# Shaping a minibinder against a Crp/Fnr family regulator

The target is a Crp/Fnr family transcriptional regulator from Cyanophyceae, the cyanobacteria, and the sequence here may be just one domain of it. The site of interest consists mostly of strands and loops, with a small contribution from a helix.

Target sequence: MSLVSITSATEAQEWRELCQWAEEHYRCRTFPKDVRIPTRPGLVYITQEGVVRLVSQTPERREVFVGFITAGFPFELSNPERFELKACTHADRTTVMWFYWQDLEQWPYLHQKIQENFRQQLQRKLLWLGNLGQRRAIDRLKGFLSLLIEEYGQPCEQGMYLPWPLTHAQIGDAIGATRVTVTRLLGSLRSKGFVQVLDQNLICIPNGVKLQPTPKKAASA

Starting binder, a helical minibinder of 66 residues: MEEIKERLKKALKIINDAENEVQELQDIAEKENASDKVKKQLQETILELFEEFRIIDEVHHTLENE

Predicted complex (target, then binder):
Amino acid sequence: MSLVSITSATEAQEWRELCQWAEEHYRCRTFPKDVRIPTRPGLVYITQEGVVRLVSQTPERREVFVGFITAGFPFELSNPERFELKACTHADRTTVMWFYWQDLEQWPYLHQKIQENFRQQLQRKLLWLGNLGQRRAIDRLKGFLSLLIEEYGQPCEQGMYLPWPLTHAQIGDAIGATRVTVTRLLGSLRSKGFVQVLDQNLICIPNGVKLQPTPKKAASA
Amino acid sequence: MEEIKERLKKALKIINDAENEVQELQDIAEKENASDKVKKQLQETILELFEEFRIIDEVHHTLENE
């Protein structure tokens, strides 16, 4: 749940105070699209406006998309020796704030919601990890799209859509498939009416559609 | 210790203002179609100023906890 999704007057006041405090202490920056945000361990970042994509850089130097951090959501990254976790802006005029954990003690309701959100993010990443264990690329693609729409999807007349584009290469890197394979599999899902592509290459799951794993019987080894 | 904290806040403002000035230069470079190399160098400078701000802010944070 977004930190801007205010459930009480106290939370709304804390959010306004936190944003004002960040501005007064120069803890707020606005970036153009496709810029790496320099991050350090021990700092809590919050997307104030726009969207951040989280990326893992593998030892083979490929960047693997691992999620979005949208307005009102926090992130914290570490830099393990073999892998690099990065935050990159995914939209123009993306504004990010940052805090030490001690700073957040001034706002106990937001502090608690940030901790709850990190716990929820962990659960979502465990589901993502489980999806990567599926044997067939079509099932990994279906699960990937379902998880993204469930977490970030927005309603439209046609169904539920992901409000930011991902390239076929980005999808492929995220599910362990080639760009060509993703293009072919998405084409198949589109021809069967399970997926639509809207203007600006936005992926949509139409009304009434659920992306189900391929039945073992139908797969006929 | 209060004087050190006050001077650190002044340093933070100076770095913040420098970053803002380079952001203005980046906007001008875009409008005047500067080379890709110049645009990249300006973006890298902005990000480096942002990192220096954060490093100095870490010193200020350390002093606030003493």

All structures and binding outcomes described here come from computation, and none has been measured. Each design mutates the current lead, meaning the best design so far, and is compared with it.

## 1. I46Y

Is the I46Y design predicted to out-bind the starting binder? Yes, by a wide margin.

With isoleucine at this position in its second helix, the binder cannot be placed reliably on the target. With tyrosine it can, and the new ring rests against target F31. Pairing aromatic rings plausibly gives the helix an anchor, although there are no earlier contacts to compare. I46Y becomes the current lead.

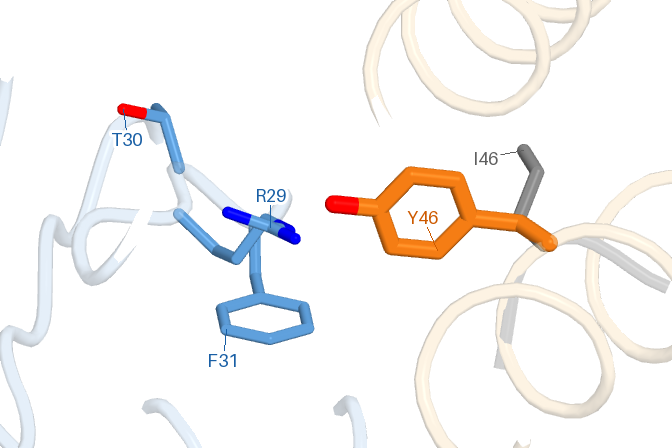
I46Y beside target R29, T30 and F31, with the old side chain in gray, the new one in orange and target residues in blue. Only one of the repeated predictions is pictured each time, with dashes for its possible hydrogen bonds; the text follows the consensus of the predictions, so the two can differ.

## 2. V38I+N65H

What does V38I+N65H do to predicted affinity? Nothing meaningful.

Binder position 38 has no lasting contact with the target as either valine or isoleucine. Near the end of the second helix, N65 hydrogen-bonds to target Q102, whereas histidine simply lies against it. That bond appears dispensable, and neither mutation is kept.

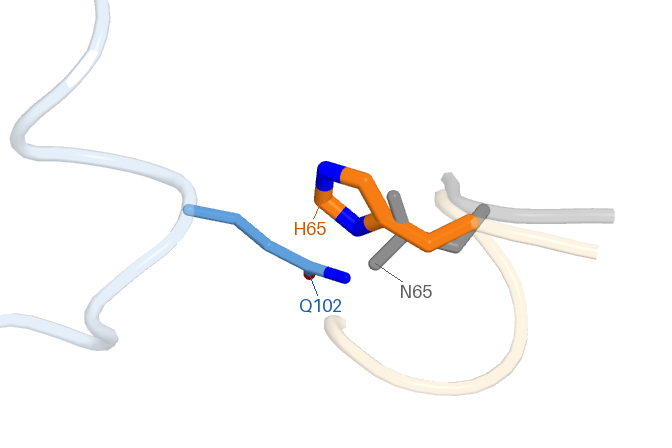
N65H beside target Q102.

## 3. L12E+F53Y

Is L12E+F53Y expected to be a better binder than the current lead? No, a far poorer one.

Position 12, in the binder's first helix, only grazes target Y26 before and after. In the second helix, F53 sits against target Y26 and W98. Tyrosine keeps those contacts, reaches target R29 and hydrogen-bonds to the backbone of target H25 and Y26, while binder R54 loses its hydrogen bond to target Y45. The hydroxyl may shift the helix, or replacing leucine with a charge may unsettle the binder's fold. Both mutations are dropped.

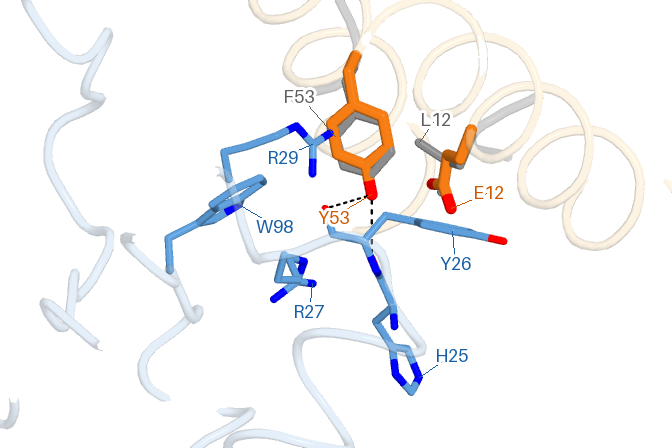
L12E+F53Y with target H25, Y26, R27, R29 and W98.

## 4. D57M

How does D57M look for binding? Poor, as predicted binding weakens.

D57, in the binder's second helix, forms a salt bridge with target R27. Methionine lies against target R27, W98 and Y100 but has no charge to offer, and the hydrogen bond from binder R54 to target Y45 also disappears. Nonpolar contact seems not to repay the lost charge pair, so D57 stays.

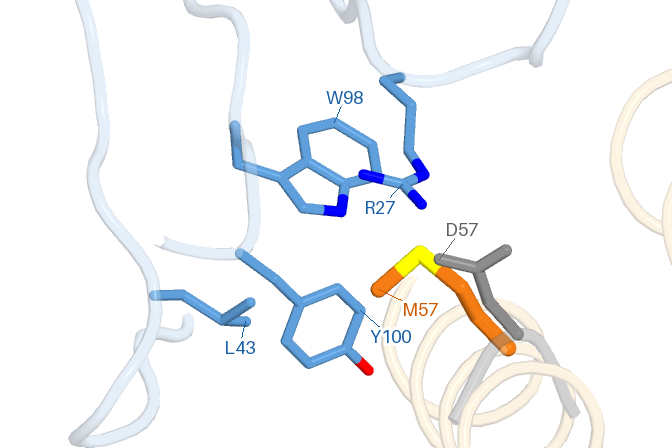
D57M with target R27, L43, W98 and Y100.

## 5. Q43L+R54K

Is modelled binding increased, decreased or unchanged by Q43L+R54K? Increased.

Both positions lie in the binder's second helix. Q43 only brushes target P32 and V35, while leucine settles against these nonpolar residues. Binder R54 hydrogen-bonds to target Y45 but holds its positive charge close to target R40. Lysine still touches target R40 and W98, avoids that close approach of charges and bonds instead to the backbone of target P38.

Elsewhere, binder Y46 gains a hydrogen bond to the backbone of target T30, binder F50 meets target F31, and binder D57 bonds to target Y100. Better packing, less repulsion or both could be responsible. The current lead now carries Q43L+I46Y+R54K.

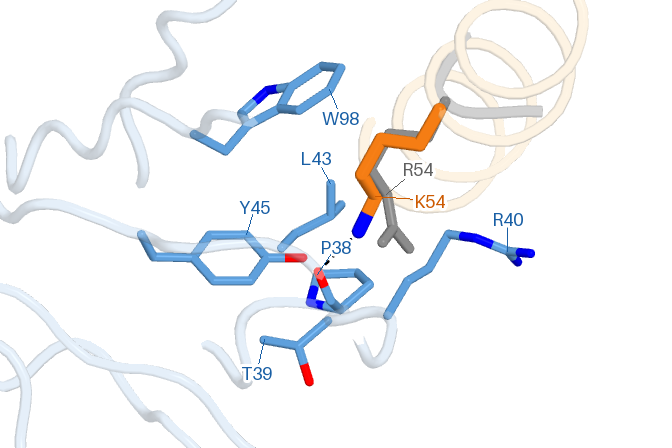
R54K with target P38, R40, Y45 and W98.

## 6. K13G+F50Y

Can K13G+F50Y out-bind the current lead in the predictions? No, it falls far short.

K13, in the binder's first helix, leans on target Y26, which glycine hardly reaches. Binder position 50 contacts target R29, F31, P38 and W98 with either ring. Glycine may destabilize the helix as well as removing contact, or the tyrosine hydroxyl may be costly to bury. This design cannot separate the two, and neither is kept.

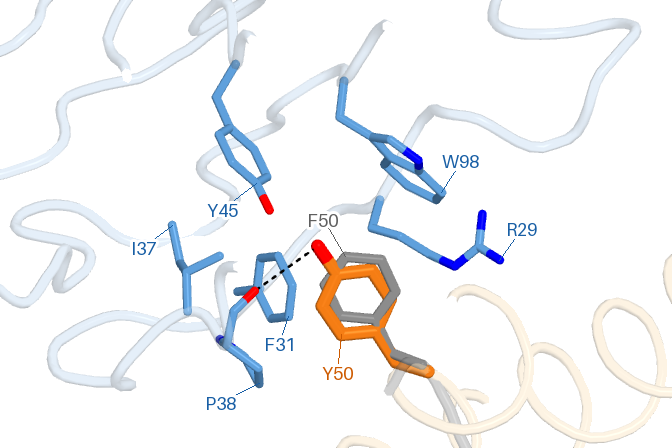
F50Y among target R29, F31, P38 and W98.

## 7. D57F

What does D57F do to computed affinity? It lowers it sharply.

Phenylalanine lies against target R27, W98 and Y100, but gives up the aspartate's salt bridge to R27 and hydrogen bond to Y100. The backbone of binder E58 also loses its bond to target Y100. As with methionine, a nonpolar side chain appears a poor exchange for these polar interactions, and the lead stands.

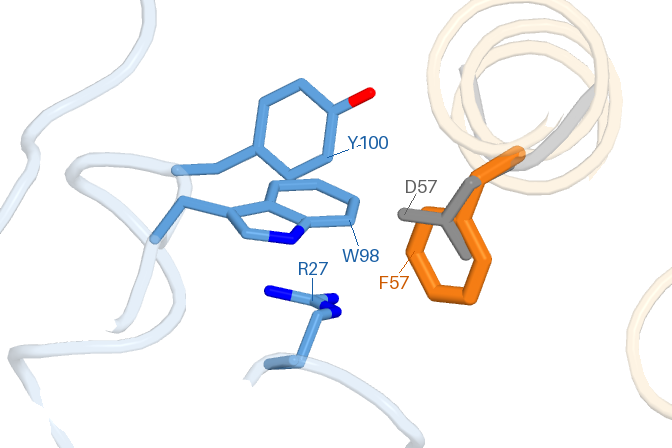
D57F with target R27, W98 and Y100.

## 8. E51Q

Does E51Q make a better predicted binder than the current lead? No, they are on par.

Both glutamate and glutamine at this position in the binder's second helix rest against target R40. The glutamate forms no salt bridge there, which may explain why its charge matters so little. E51 remains.

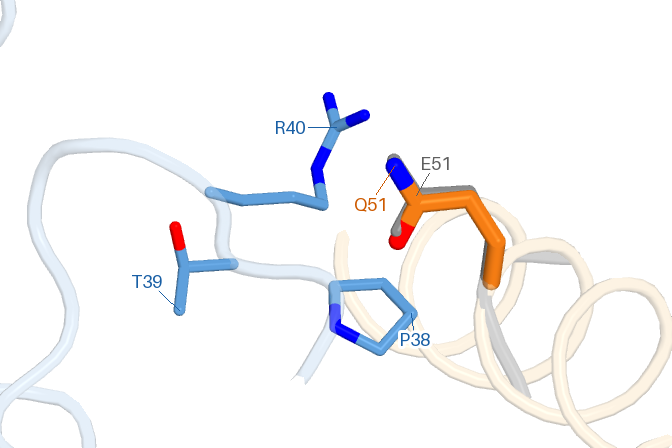
E51Q with target P38, T39 and R40.

## 9. E19P+L43F

How does E19P+L43F look for predicted binding? Very poor.

In the lead, binder E19 forms a salt bridge with target R29, and binder L43 sits against target P32 and V35. The mutant has no dependable placement on the target, so its contacts cannot be read. Proline is a natural suspect because it removes the charge and tends to break helices, but the bulkier phenylalanine may contribute too. Both are discarded.

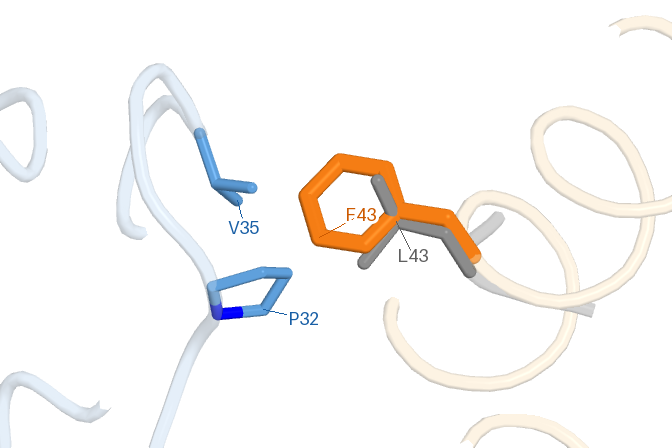
L43F, laid onto the earlier design's pose, beside target P32 and V35.

## 10. N16K

Does N16K increase predicted binding, decrease it or leave it unchanged? It leaves it about the same.

N16, in the binder's first helix, touches target Y26. Lysine keeps that contact and extends to target R29, bringing positive charges close together. Added contact and repulsion may roughly cancel, and the lead keeps its asparagine.

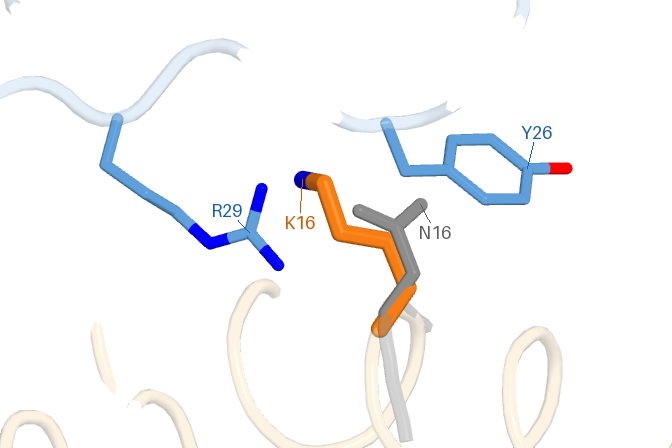
N16K beside target Y26 and R29.

## 11. D57W

Is the D57W design expected to out-bind the current lead? No, it trails by a long way.

Tryptophan covers target R27, W98 and Y100, yet the salt bridge to R27 goes, along with the hydrogen bonds to Y100 from binder D57 and the E58 backbone. The pattern matches D57F and suggests that aromatic neighbors alone do not make a good home for a ring. D57 is retained.

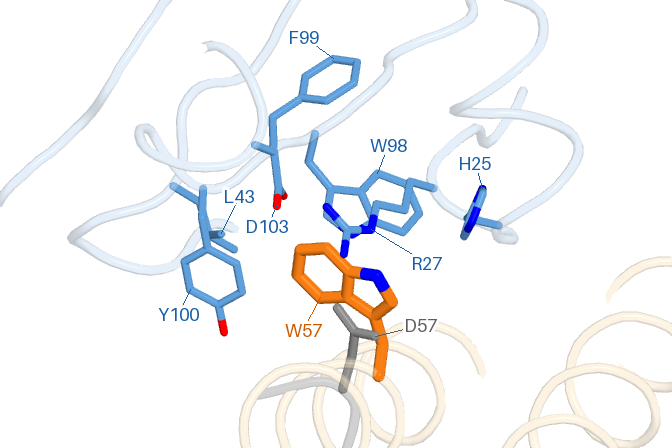
D57W with nearby target residues, including R27, W98 and Y100.

## 12. Q41L+V59I

What happens to modelled affinity with Q41L+V59I? It holds steady.

Neither of these positions in the binder's second helix makes persistent contact with the target, before or after mutation. The added nonpolar surface presumably has nothing on the target to meet, and neither mutation is carried forward.

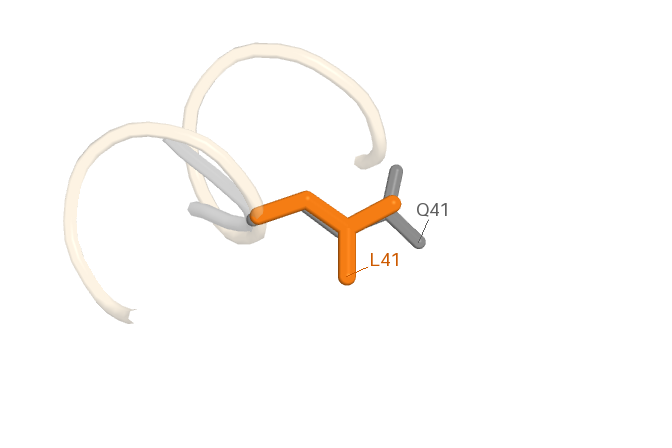
Q41L, with no target residue near enough to be drawn.

## 13. D57E+E58S

Is D57E+E58S a better binder than the current lead by prediction? No, the two are level.

Glutamate at binder position 57 preserves the salt bridge to target R27, lies against target W98 and Y100, and hydrogen-bonds to W98 in place of Y100. Binder E58 has a salt bridge to target R40 and a backbone bond to target Y100, whereas serine only skims both. Either acid seems acceptable at 57, although a gain there could mask a loss at 58. The lead is unchanged.

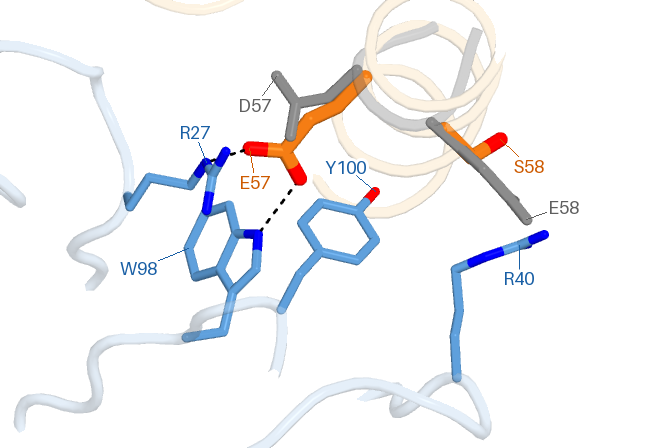
D57E+E58S with target R27, R40, W98 and Y100.

## 14. Q23E

How does Q23E look for binding? Unremarkable, with no real change predicted.

Q23, in the binder's first helix, hydrogen-bonds to the backbone of target T30. Glutamate loses the bond and makes only glancing contact. This interaction apparently contributes little, and Q23 stays.

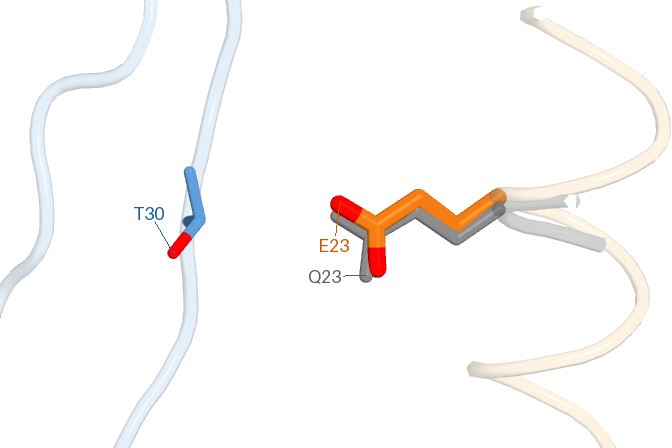
Q23E beside target T30.

## 15. L47F

Does computed binding rise, fall or stay the same with L47F? It falls.

Leucine and phenylalanine at this position in the binder's second helix both contact target F31, V35 and P38. However, binder Y46 loses its hydrogen bond to the backbone of target T30, and binder D57 loses its bond to target Y100. The larger ring may nudge the helix out of place, so the lead keeps L47.

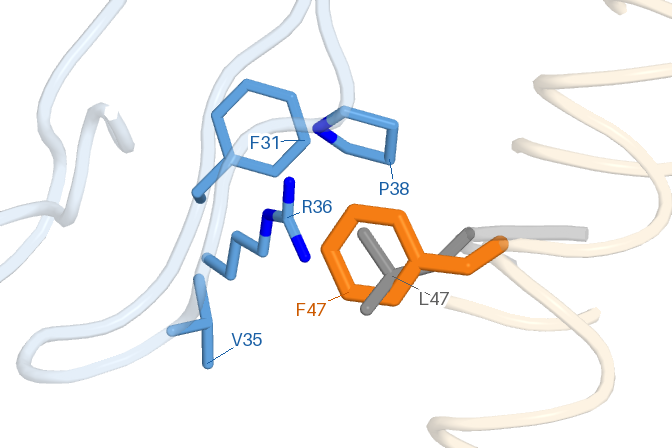
L47F with target F31, V35, R36 and P38.

## 16. K54R+E58K

Can K54R+E58K beat the current lead on predicted binding? No, it falls short.

Arginine at binder position 54 keeps lysine's bond to the backbone of target P38, adds packing against target P38 and T39, and regains the bond to target Y45. It also puts positive charge close to target R40 again. Meanwhile, E58K removes the salt bridge to that same arginine and the backbone bond to target Y100. A poorer charge balance around target R40 probably outweighs the added contacts. Neither mutation is kept.

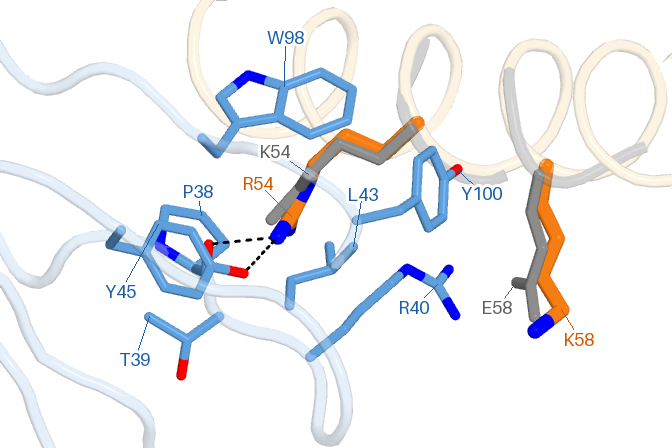
K54R+E58K with target P38, T39, R40, Y45, W98 and Y100.

## 17. F50H+K54L

What does F50H+K54L do to predicted affinity? It raises it.

Histidine at binder position 50 keeps phenylalanine's neighbors, target R29, F31, P38 and W98. Leucine at 54 gives up the hydrogen bond to the backbone of target P38, but fits against target P38, T39, R40 and W98 without a positive charge. Target R29 gains hydrogen bonds from binder N16 and N20 and contact with binder Y46. In exchange, binder L47 leaves target V35, and the backbone of binder E58 loses its bond to target Y100.

Removing charge near target R40 and engaging target R29 more fully are both plausible reasons, and neither mutation can take sole credit. Both join the current lead.

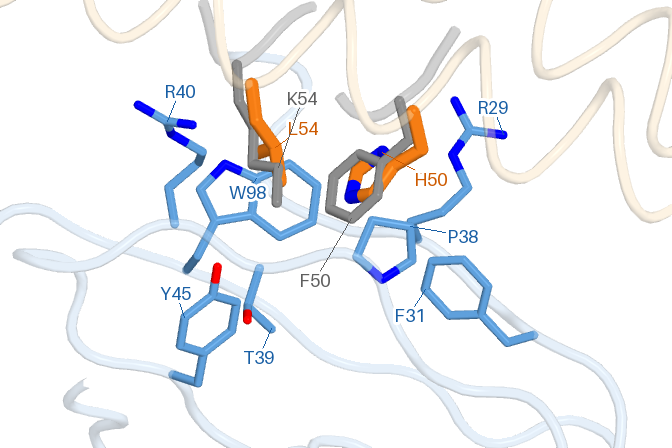
F50H+K54L with target R29, F31, P38, T39, R40 and W98.

## 18. E51Q+L54Y

Is E51Q+L54Y modelled as a better binder than the current lead? No, as a much poorer one.

Binder E51 now rests on target P38, which glutamine only grazes. Tyrosine at 54 keeps leucine's contacts, reaches target L43, and hydrogen-bonds to target Y45 and the P38 backbone. Farther away, binder Q23 gains a bond to target R29 and binder Y46 meets target P38. However, Y46 loses its bond to target T30, and binder L43 comes away from target P32 and V35.

Because E51Q alone is neutral on an earlier lead, the tyrosine is the likelier cause, perhaps by tilting the helix. Both mutations are dropped.

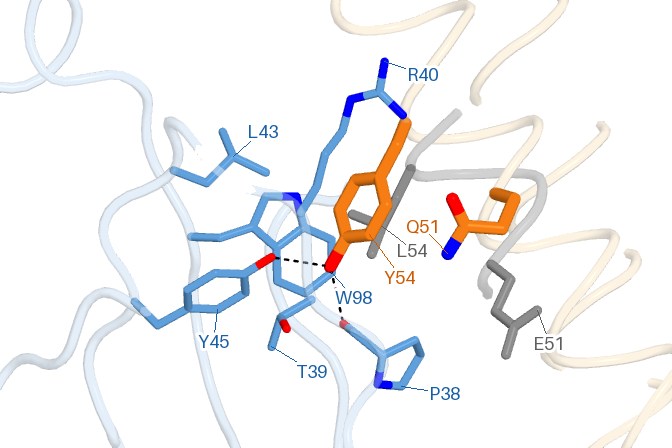
E51Q+L54Y with target P38, T39, R40, L43, Y45 and W98.

## The final design

Design 17 is the best overall. It carries Q43L+I46Y+F50H+R54L relative to the starting binder, is predicted to bind far better, and has a confidently modelled interface.

Final sequence: MEEIKERLKKALKIINDAENEVQELQDIAEKENASDKVKKQLLETYLELHEEFLIIDEVHHTLENE

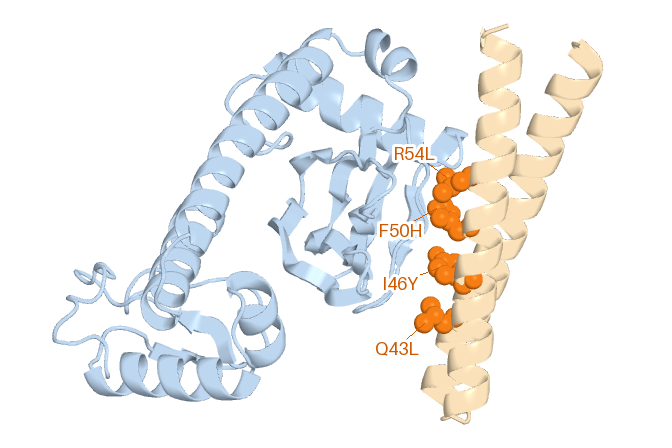
The final complex, with the target in pale blue, the binder in pale orange and side chains that differ from the start as orange spheres.

## What this target wants from a binder

The predictions favor an interface carried mainly by the binder's second helix. The clearest single gain is tyrosine at 46, against target F31. Leucines at 43, 47 and 54 cover the surface formed by target F31, P32, V35, P38 and W98, while binder H50 and F53 set rings against target W98. Support for positions 43, 50, 53 and 54 comes from paired mutations and is less certain.

Around this patch, the predictions favor acids facing the target's arginines. The strongest case is aspartate, or possibly glutamate, at binder position 57 opposite target R27. Binder E58 pairs with target R40, and binder E19 joins N16 and N20 around target R29. Binder K13 and H61 complete the interface against target Y26 and Y100, respectively.

The predictions argue against nonpolar residues at binder position 57 and bulky rings at 47 or, probably, 54. Positive charge near target R40, tyrosine at 50 or 53, and proline, glycine or a charge replacing leucine in the first helix are also suspect, though none is tested alone. Extra contacts do not guarantee better predicted binding, especially when they disturb interactions elsewhere along the helix.